The target was the ECF RNA polymerase sigma factor EcfG, or the part of it given here: MNDIDEQLREIIPRLRRFALSLTRNASSADDLVQASLERALSSWGSRHADGDLRAWLFAILYRQFLDAHRRTKRYARMLEFFTGRDDAQPSVERTVIAQSTLDAFDRLPTEQRALLLWVSVEGLSYKEVAEILDVPTGTVMSRLSRARQTLRQLSEGEITRPALRRLK

The starting design was a 67-residue minibinder: SIEELYEKVLSNPEIGEEVKRKVERFKSKRGSSPELAFRVLVKFLESSSNPEYQKLFKKIEEIKKSQ

Predicted structure:
């Protein structure tokens, strides 16, 4: 059995699950996975044969998602510009008290959602995530810690914050 | 052969034209071998919950068994 075939059999369903969690639409998730695999095939000759195939494919998929998201966000900004609304500025995520954990997760910035999915759902190591994002491992650790804190705060917005002062 | 598999898939009248176009997109990728592209296509179809992709996956498996 070809080692690449075994890896692809395991990785492709995980790519789809990740895509579905980001797009929240089965058809959009299929399109994202298909586009990512097509790009991987076009770039296959440039892939390092000893490299981490899983991290490489997640990186391609994540970049494809960001490109599509950026185009949609750009159109929405044009509509908001013509309507005169400034409170939809993307640099500030809306801090609305979440109705459920799923709502809280959906309100996280894109990178924080991806970090949580990679580590907590897909089981990627910090090193693998660092490769996807092209940042040092220490940066992944601090960003993941902040993502978990933000998710907890959004999920528990109706209660007093824990006494973080004890950490000093 | 991989070329024979692609030809059997693309010539099969039970496979819709939209799906055949997607098969052509995978076949046309020049950065990889046709064998790898076909195997990736099969894995993509297998993992999807889309009924049309599942139908195509099953037909491909039937064609492979007939060889």
């Amino acid at each position: 059995m070809n080692d690449i075939d075994e890896q692809l059999r395991e990785i492709i369903p995980r790519l789809r699950r990740f895509a579905l969690s980001l797009t929240r639409n089965a058809s959009s998730a299929d399109d994202l996975v298909q586009a990512s695999l097509e790009r991987a095939l076009s770039s296959w000759g440039s892939r390092h044969a000893d490299g981490d195939l899983r991290a490489w494919l997640f990186a391609i998929l994540y970049r494809q998602f960001l490109d599509a998201h950026r185009r949609t966000k750009r159109y929405a900004r044009m509509l908001e510009f013509f309507t005169g609304r400034d409170d939809a500025q993307p640099s500030v995520e809306r801090t609305v008290i979440a109705q459920s954990t799923l709502d809280a997760f959906d309100r996280l910035p894109t990178e924080q959602r991806a970090l949580l999915l990679w580590v907590s759902v897909e089981g990627l190591s910090y090193k693998e995530v660092a490769e996807i994002l092209d940042v040092p491992t220490g940066t992944v650790m601090s960003r993941l810690s902040r993502a978990r804190q933000t998710l907890r705060q959004l999920s528990e917005g109706e209660i007093t914050r824990p006494a973080l002062r004890r950490l000093k | 052969s991989i070329e024979e598999l692609y030809e059997k898939v693309l010539s099969n009248p039970e496979i819709g034209e939209e799906v055949k176009r997607k098969v052509e997109r995978f076949k046309s990728k020049r950065g990889s071998s046709p064998e790898l592209a076909f195997r990736v296509l099969v894995k993509f179809l297998e993992s999807s919950s889309n009924p049309e992709y599942q139908k195509l996956f099953k037909k491909i498996e039937e064609i492979k068994k007939s060889q």

Let's begin with the site, which was mostly helical. The target offered a hydrophobic patch of Leu37, Leu41 and Trp44, with the polar Asp30, Gln34 and Glu38 nearby. A neighbouring helix presented Asp5, Leu8, Arg9, Ile12, Pro13 and Arg16. The binder met this surface with its second and third helices and the loop between them.

Every structure and binding effect you will meet was computed, and none was measured. Each round mutated the best binder so far, which we'll call the reference.

## Round 1: R25K and F26L

Both mutations fell in the binder's second helix, where Arg25 formed a salt bridge with the target's Glu38 and Phe26 lay across Gln34, Leu37, Glu38 and Leu41. The variant ranked far lower. Lys25 still touched Glu38, but neither it nor the binder's Lys29 kept a salt bridge, and Leu26 missed Leu41. Weaker charge pairing and thinner hydrophobic cover may both have contributed.

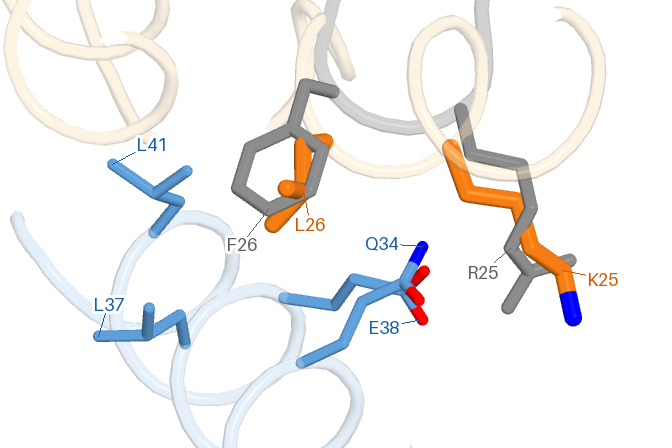
R25K and F26L beside the target's Gln34, Leu37, Glu38 and Leu41, with old side chains gray, new ones orange and target residues blue. These views use one predicted model apiece and draw its polar contacts as dashes; the text follows the consensus of the predictions, so the two can differ.

## Round 2: F26R and L36K

Phe26 was changed again, along with Leu36, which rested on the target's Leu41 and Trp44 from the third helix. The modelled interaction got much weaker, and no reliable pose emerged. Charged groups are costly to bury, so they probably suited this hydrophobic patch poorly.

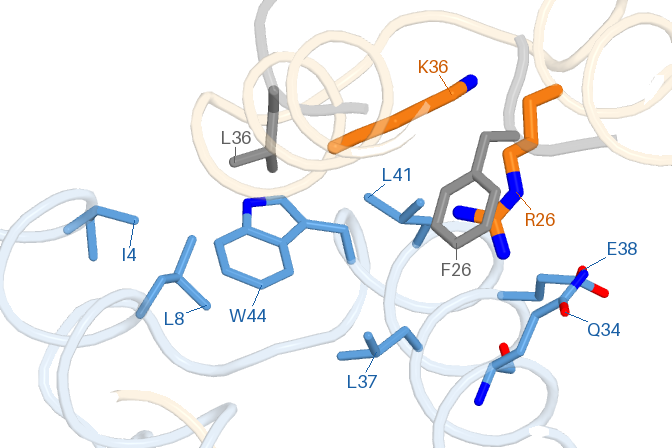
F26R and L36K, overlaid on the reference pose, near the target's Leu37, Leu41 and Trp44.

## Round 3: F26M and R39Y

Here the mutation of Phe26 came with one at Arg39, the third-helix salt-bridge partner of the target's Asp5. This pair was predicted to bind far worse. Met26 held Glu38 and Leu41 but let go of Gln34 and Leu37. Tyr39 touched Leu8 and hydrogen-bonded to the backbone of Asp5, which apparently did not make up for the lost packing and charge pairing. The binder's Lys29 lost its salt bridge too.

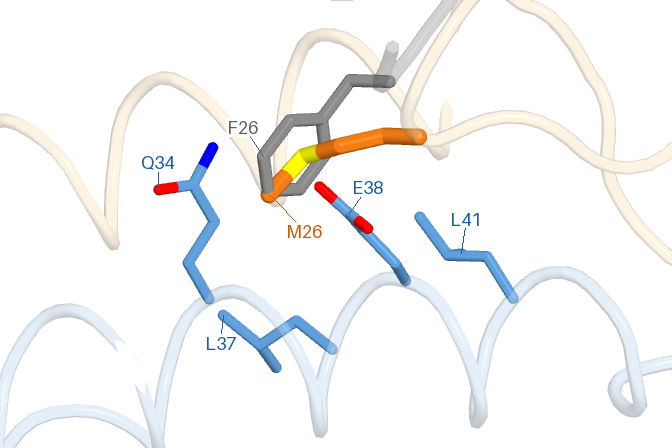
F26M with the target's Gln34, Leu37, Glu38 and Leu41.

## Round 4: S32V and F44L

In the binder's loop, Ser32 sat against the target's Leu41 and Trp44, with a backbone hydrogen bond to Leu41. Phe44, in the third helix, covered Val33, Gln34 and Leu37. Replacing both ranked much worse. Val32 lost the hydrogen bond and Trp44, while Leu44 gave up Val33 and gained a backbone bond to Arg16. Other loop contacts went as well, so branched valine may have unsettled the loop, though its effect was not isolated.

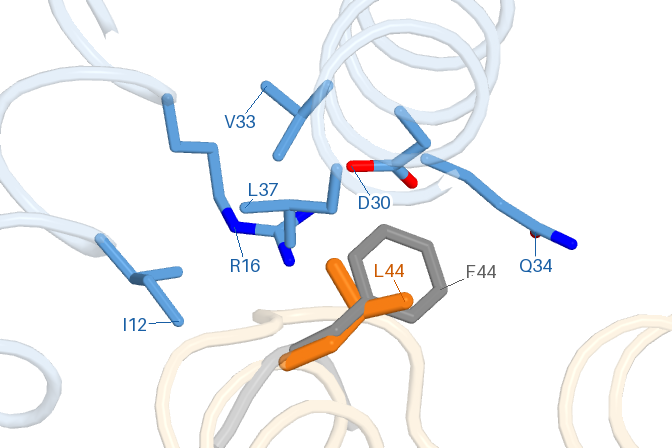
F44L among the target's Arg16, Val33, Gln34 and Leu37.

## Round 5: K29Y

Lys29, also in the loop, lay along the target's Glu38 and Leu41 and formed a salt bridge with Glu38. With tyrosine there, the design ranked lower. Tyr29 hydrogen-bonded to Glu38 and reached Ser42, but the binder's Gly31 lost its backbone bond to Gly45, and Ser32 left Trp44. A rigid, neutral ring probably fitted here less well than a flexible, positive chain.

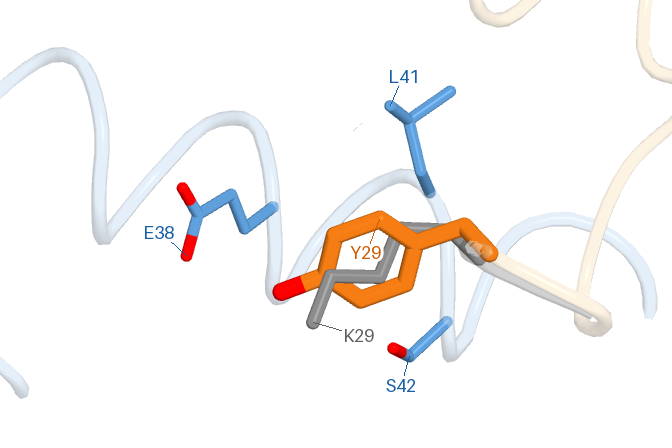
K29Y next to the target's Glu38, Leu41 and Ser42.

## Round 6: G31L and R39H

Gly31 made that backbone bond to the target's Gly45, and Arg39 paired with Asp5. The double mutant was predicted to bind much worse. Leu31 touched Leu41 but lost the bond, and the binder's Lys29 and Ser32 slipped off Leu41. His39 only grazed Met1 and Asp5. The loop may need glycine's backbone freedom, and histidine offers little of arginine's reach or charge.

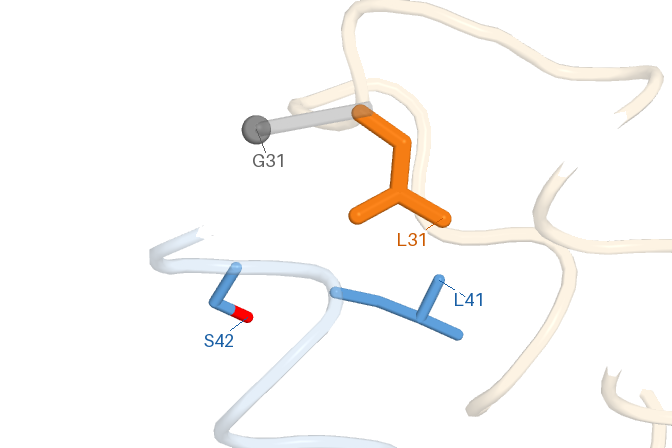
G31L near the target's Leu41 and Ser42.

## Round 7: F26D and S49P

We return to Phe26, spread over the target's Leu37, Leu41 and their neighbours. It was changed together with Ser49, a loop residue just past the third helix that merely brushed Arg16. The ranking fell far lower, and the variant could not be placed with confidence. Aspartate would put a negative charge beside Glu38 and the leucines, a likely problem, although proline may also have strained the backbone.

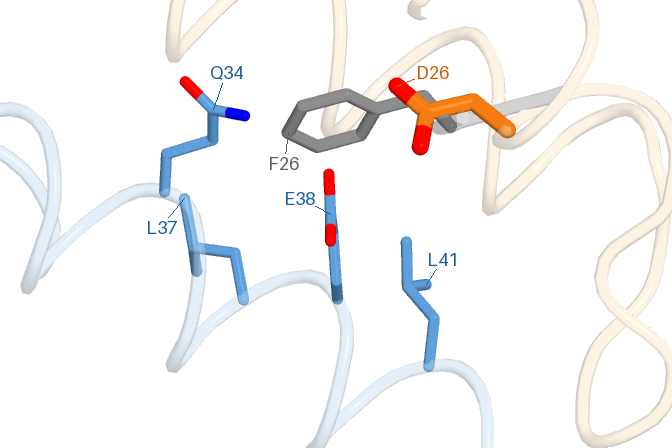
F26D with the target's Gln34, Leu37, Glu38 and Leu41.

## Round 8: K22H and R25K

On the second helix, Lys22 leaned on the target's Gln34, and Arg25 paired with Glu38. Mutating them made the modelled interaction weaker. His22 added a hydrogen bond to Gln34, but both Lys25 and Lys29 were left without a salt bridge to Glu38, just as in round 1. That repetition suggests arginine suits position 25, though R25K was never tested alone.

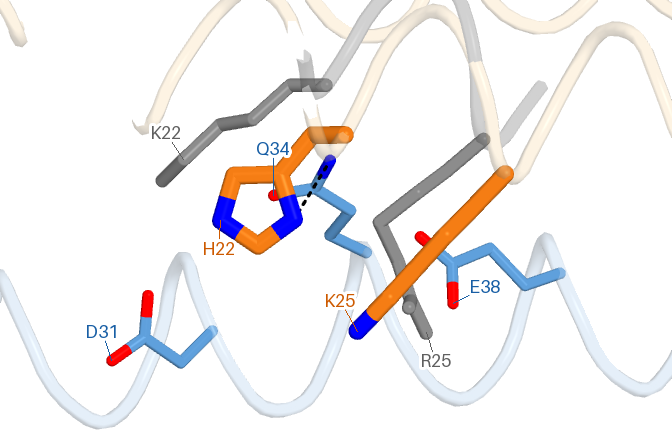
K22H and R25K facing the target's Asp31, Gln34 and Glu38.

## Round 9: K29R

Lys29, which touched the target's Leu41 and paired with Glu38, now became arginine. The ranking was essentially unchanged, so the starting design remained the reference. Arg29 kept the packing and traded the salt bridge for a hydrogen bond to Ser42. Either long, positive side chain seemed acceptable.

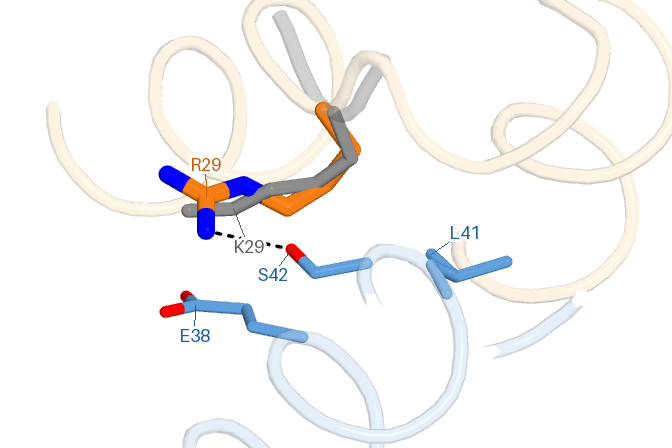
K29R beside the target's Glu38, Leu41 and Ser42.

## Round 10: K43L and F44M

Now to the third helix, where Lys43 touched the target's Arg9 and Ile12, bringing positive charges together, and Phe44 covered Val33, Gln34 and Leu37. This variant was predicted to bind better and became the reference. Leu43 nestled against Leu8, Arg9 and Ile12, while Met44 kept Gln34 and Leu37. Replacing repulsion with hydrophobic contact is a plausible explanation, but the two mutations share the credit. The gain came despite the loss of the bond between the binder's Gly31 and the target's Gly45.

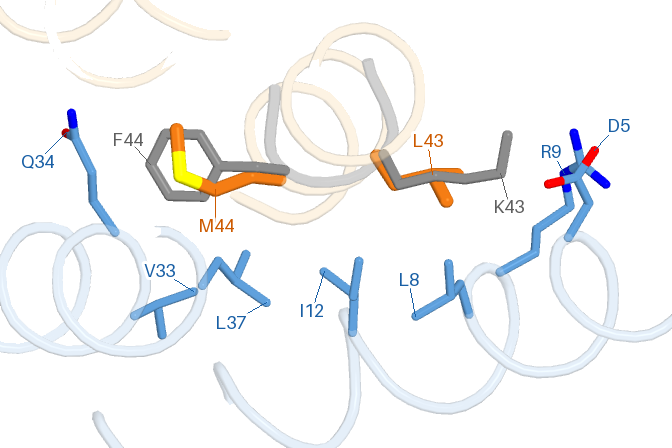
K43L and F44M among the target's Leu8, Arg9, Ile12, Val33, Gln34 and Leu37.

## Round 11: F26Y and K29R

In the new reference, Phe26 still spanned the target's Gln34, Leu37, Glu38 and Leu41, while Lys29 simply rested on Glu38. The variant ranked worse. Arg29 gained a salt bridge to Glu38 and a hydrogen bond to Ser42, but Tyr26 lost Gln34 and Leu37. Since K29R alone had been neutral earlier, suspicion falls on tyrosine, whose hydroxyl may have displaced the ring.

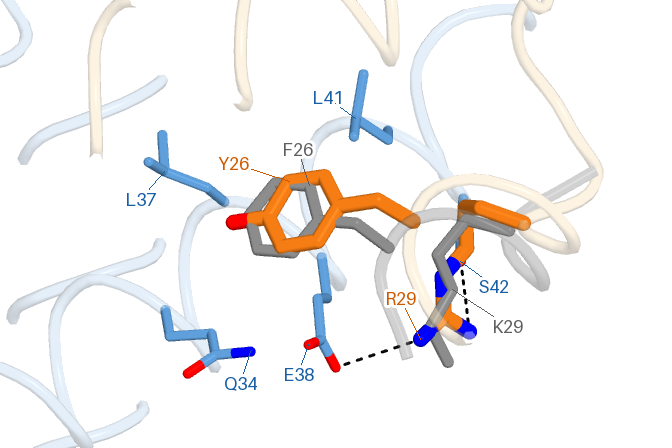
F26Y and K29R with the target's Gln34, Leu37, Glu38, Leu41 and Ser42.

## Round 12: L43V

Leu43, set against the target's Leu8, Arg9 and Ile12, was shortened to valine. The modelled interaction got weaker. Val43 no longer reached Leu8, and hydrogen bonds to Arg16 rearranged. Being hydrophobic was apparently not enough, and leucine's length and greater ease in a helix probably mattered.

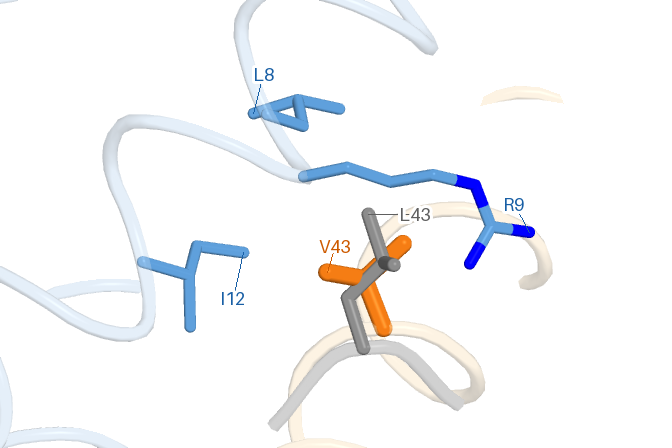
L43V against the target's Leu8, Arg9 and Ile12.

## Round 13: S32A and S49D

Ser32 touched the target's Trp44 and bonded to the backbone of Leu41, while Ser49 now hydrogen-bonded to Arg16. This pair ranked higher and was carried forward. Ala32 kept the backbone bond and fitted against both Leu41 and Trp44, unlike the bulkier valine of round 4. Asp49 formed a salt bridge with Arg16. Either the snugger loop or the new charge pair could explain the gain.

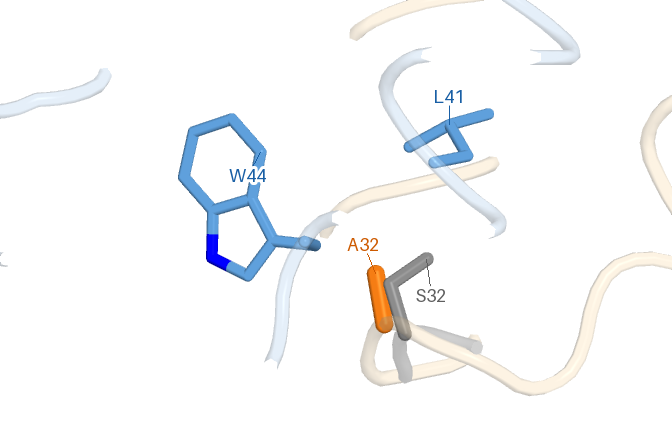
S32A beside the target's Leu41 and Trp44.

## Round 14: V40I and S47A

Along the third helix, Val40 sat on the target's Leu37 and Leu41, and Ser47 on Pro13. The variant was predicted to bind about as well as the reference, and was not kept. Ile40 extended to Leu8 and Ile12, and Ala47 stayed on Pro13. More contact, you'll notice, did not guarantee a higher rank.

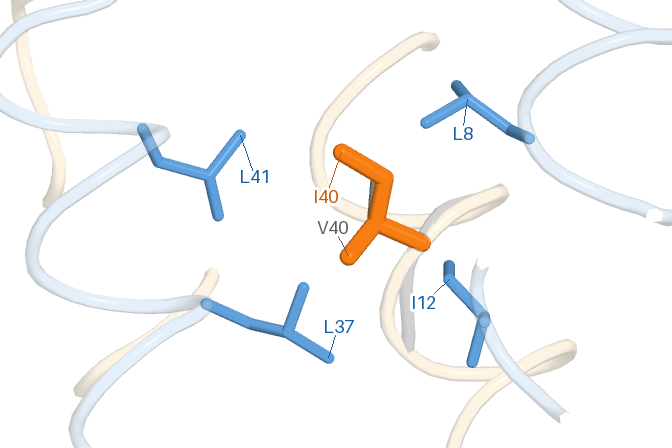
V40I among the target's Leu8, Ile12, Leu37 and Leu41.

## Round 15: S48E

Ser48, at the end of the third helix, hydrogen-bonded to the target's Arg16 and Asp30. With glutamate in its place the modelled interaction got stronger, making this the reference. Glu48 lay against Asp30, close to a like charge, and the binder's Asp49 lost its salt bridge. Its Leu36 regained contact with Leu41, but the contacts do not really explain the improvement.

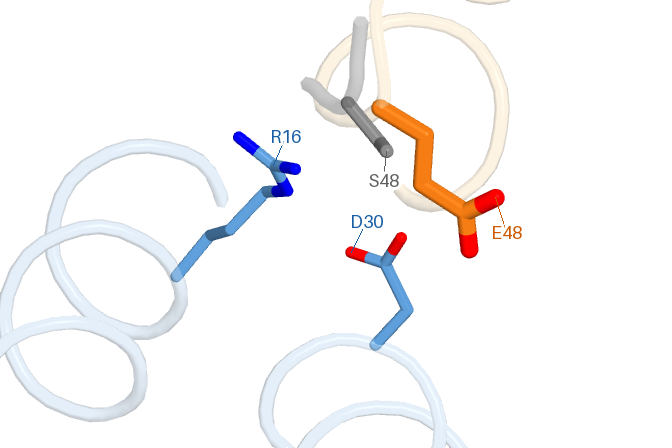
S48E near the target's Arg16 and Asp30.

## Round 16: L36E and V40P

Leu36 and Val40, a helical turn apart, together covered the target's Leu37, Leu41 and Trp44. Their replacement ranked far worse and gave no dependable pose. Glutamate would bring charge into the hydrophobic patch, and proline tends to break helices, so either could have disrupted the fit.

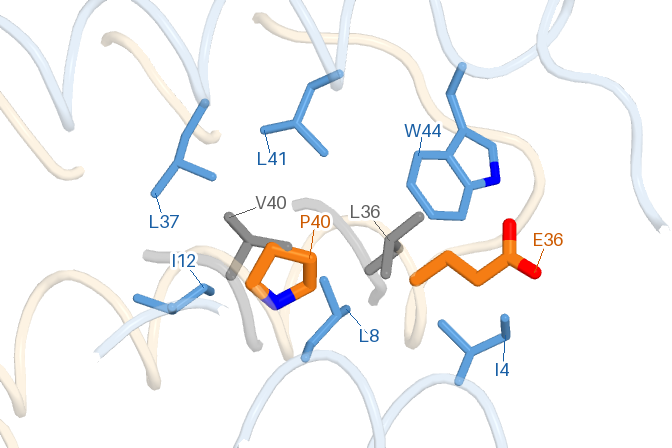
L36E and V40P, overlaid on the reference pose, near the target's Leu37, Leu41 and Trp44.

## Round 17: K22G and L43H

Lys22 rested on the target's Gln34, and Leu43 on Leu8, Arg9 and Ile12. The mutant was predicted to bind far worse. Gly22 hardly reached Gln34, and His43 gained a hydrogen bond to Asp5 but lost Ile12. A polar ring probably replaced leucine poorly, and glycine may also have loosened the second helix.

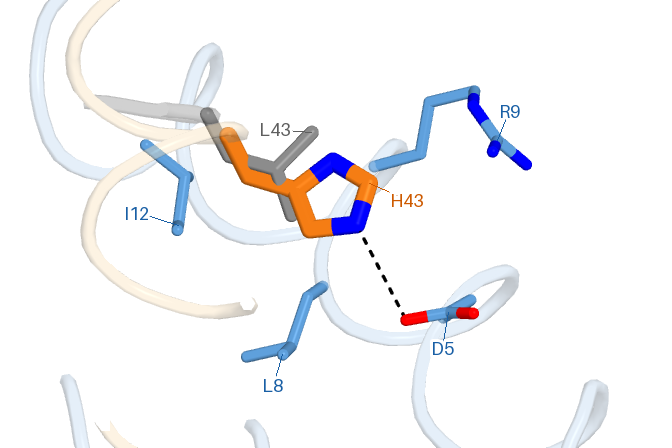
L43H with the target's Asp5, Leu8, Arg9 and Ile12.

## What the target wants

The best design came from round 15 and carried S32A, K43L, F44M, S48E and S49D. It ranked far higher than the start, with a confidently predicted interface.

Its sequence was: SIEELYEKVLSNPEIGEEVKRKVERFKSKRGASPELAFRVLVLMLESEDNPEYQKLFKKIEEIKKSQ

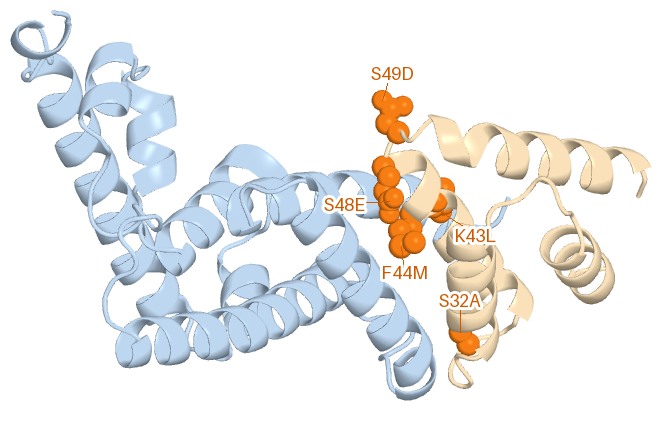
The final complex, with the target pale blue, the binder pale orange and the side chains that differ from the start as orange spheres.

So what should you take away? The predictions favored hydrophobic cover for the target's Leu37, Leu41 and Trp44, supplied by the binder's Phe26, Leu36, Val40 and Met44. Every variant that replaced Phe26 ranked lower, though each carried a second mutation. At position 43, leucine, reaching the target's Leu8 and Ile12, was preferred to valine and appeared better suited than lysine or histidine.

Around that core, they favored the binder's Arg25 and a lysine or arginine at 29 facing the target's Glu38, and Arg39 facing Asp5. The loop fared best with small residues, glycine at 31 and alanine at 32. Acidic residues at 48 and 49 were part of the best design, for reasons that remained unclear.

They argued against charge in the hydrophobic patch, bulk in the loop and proline within the third helix, and against trading good packing or a salt bridge for an extra hydrogen bond.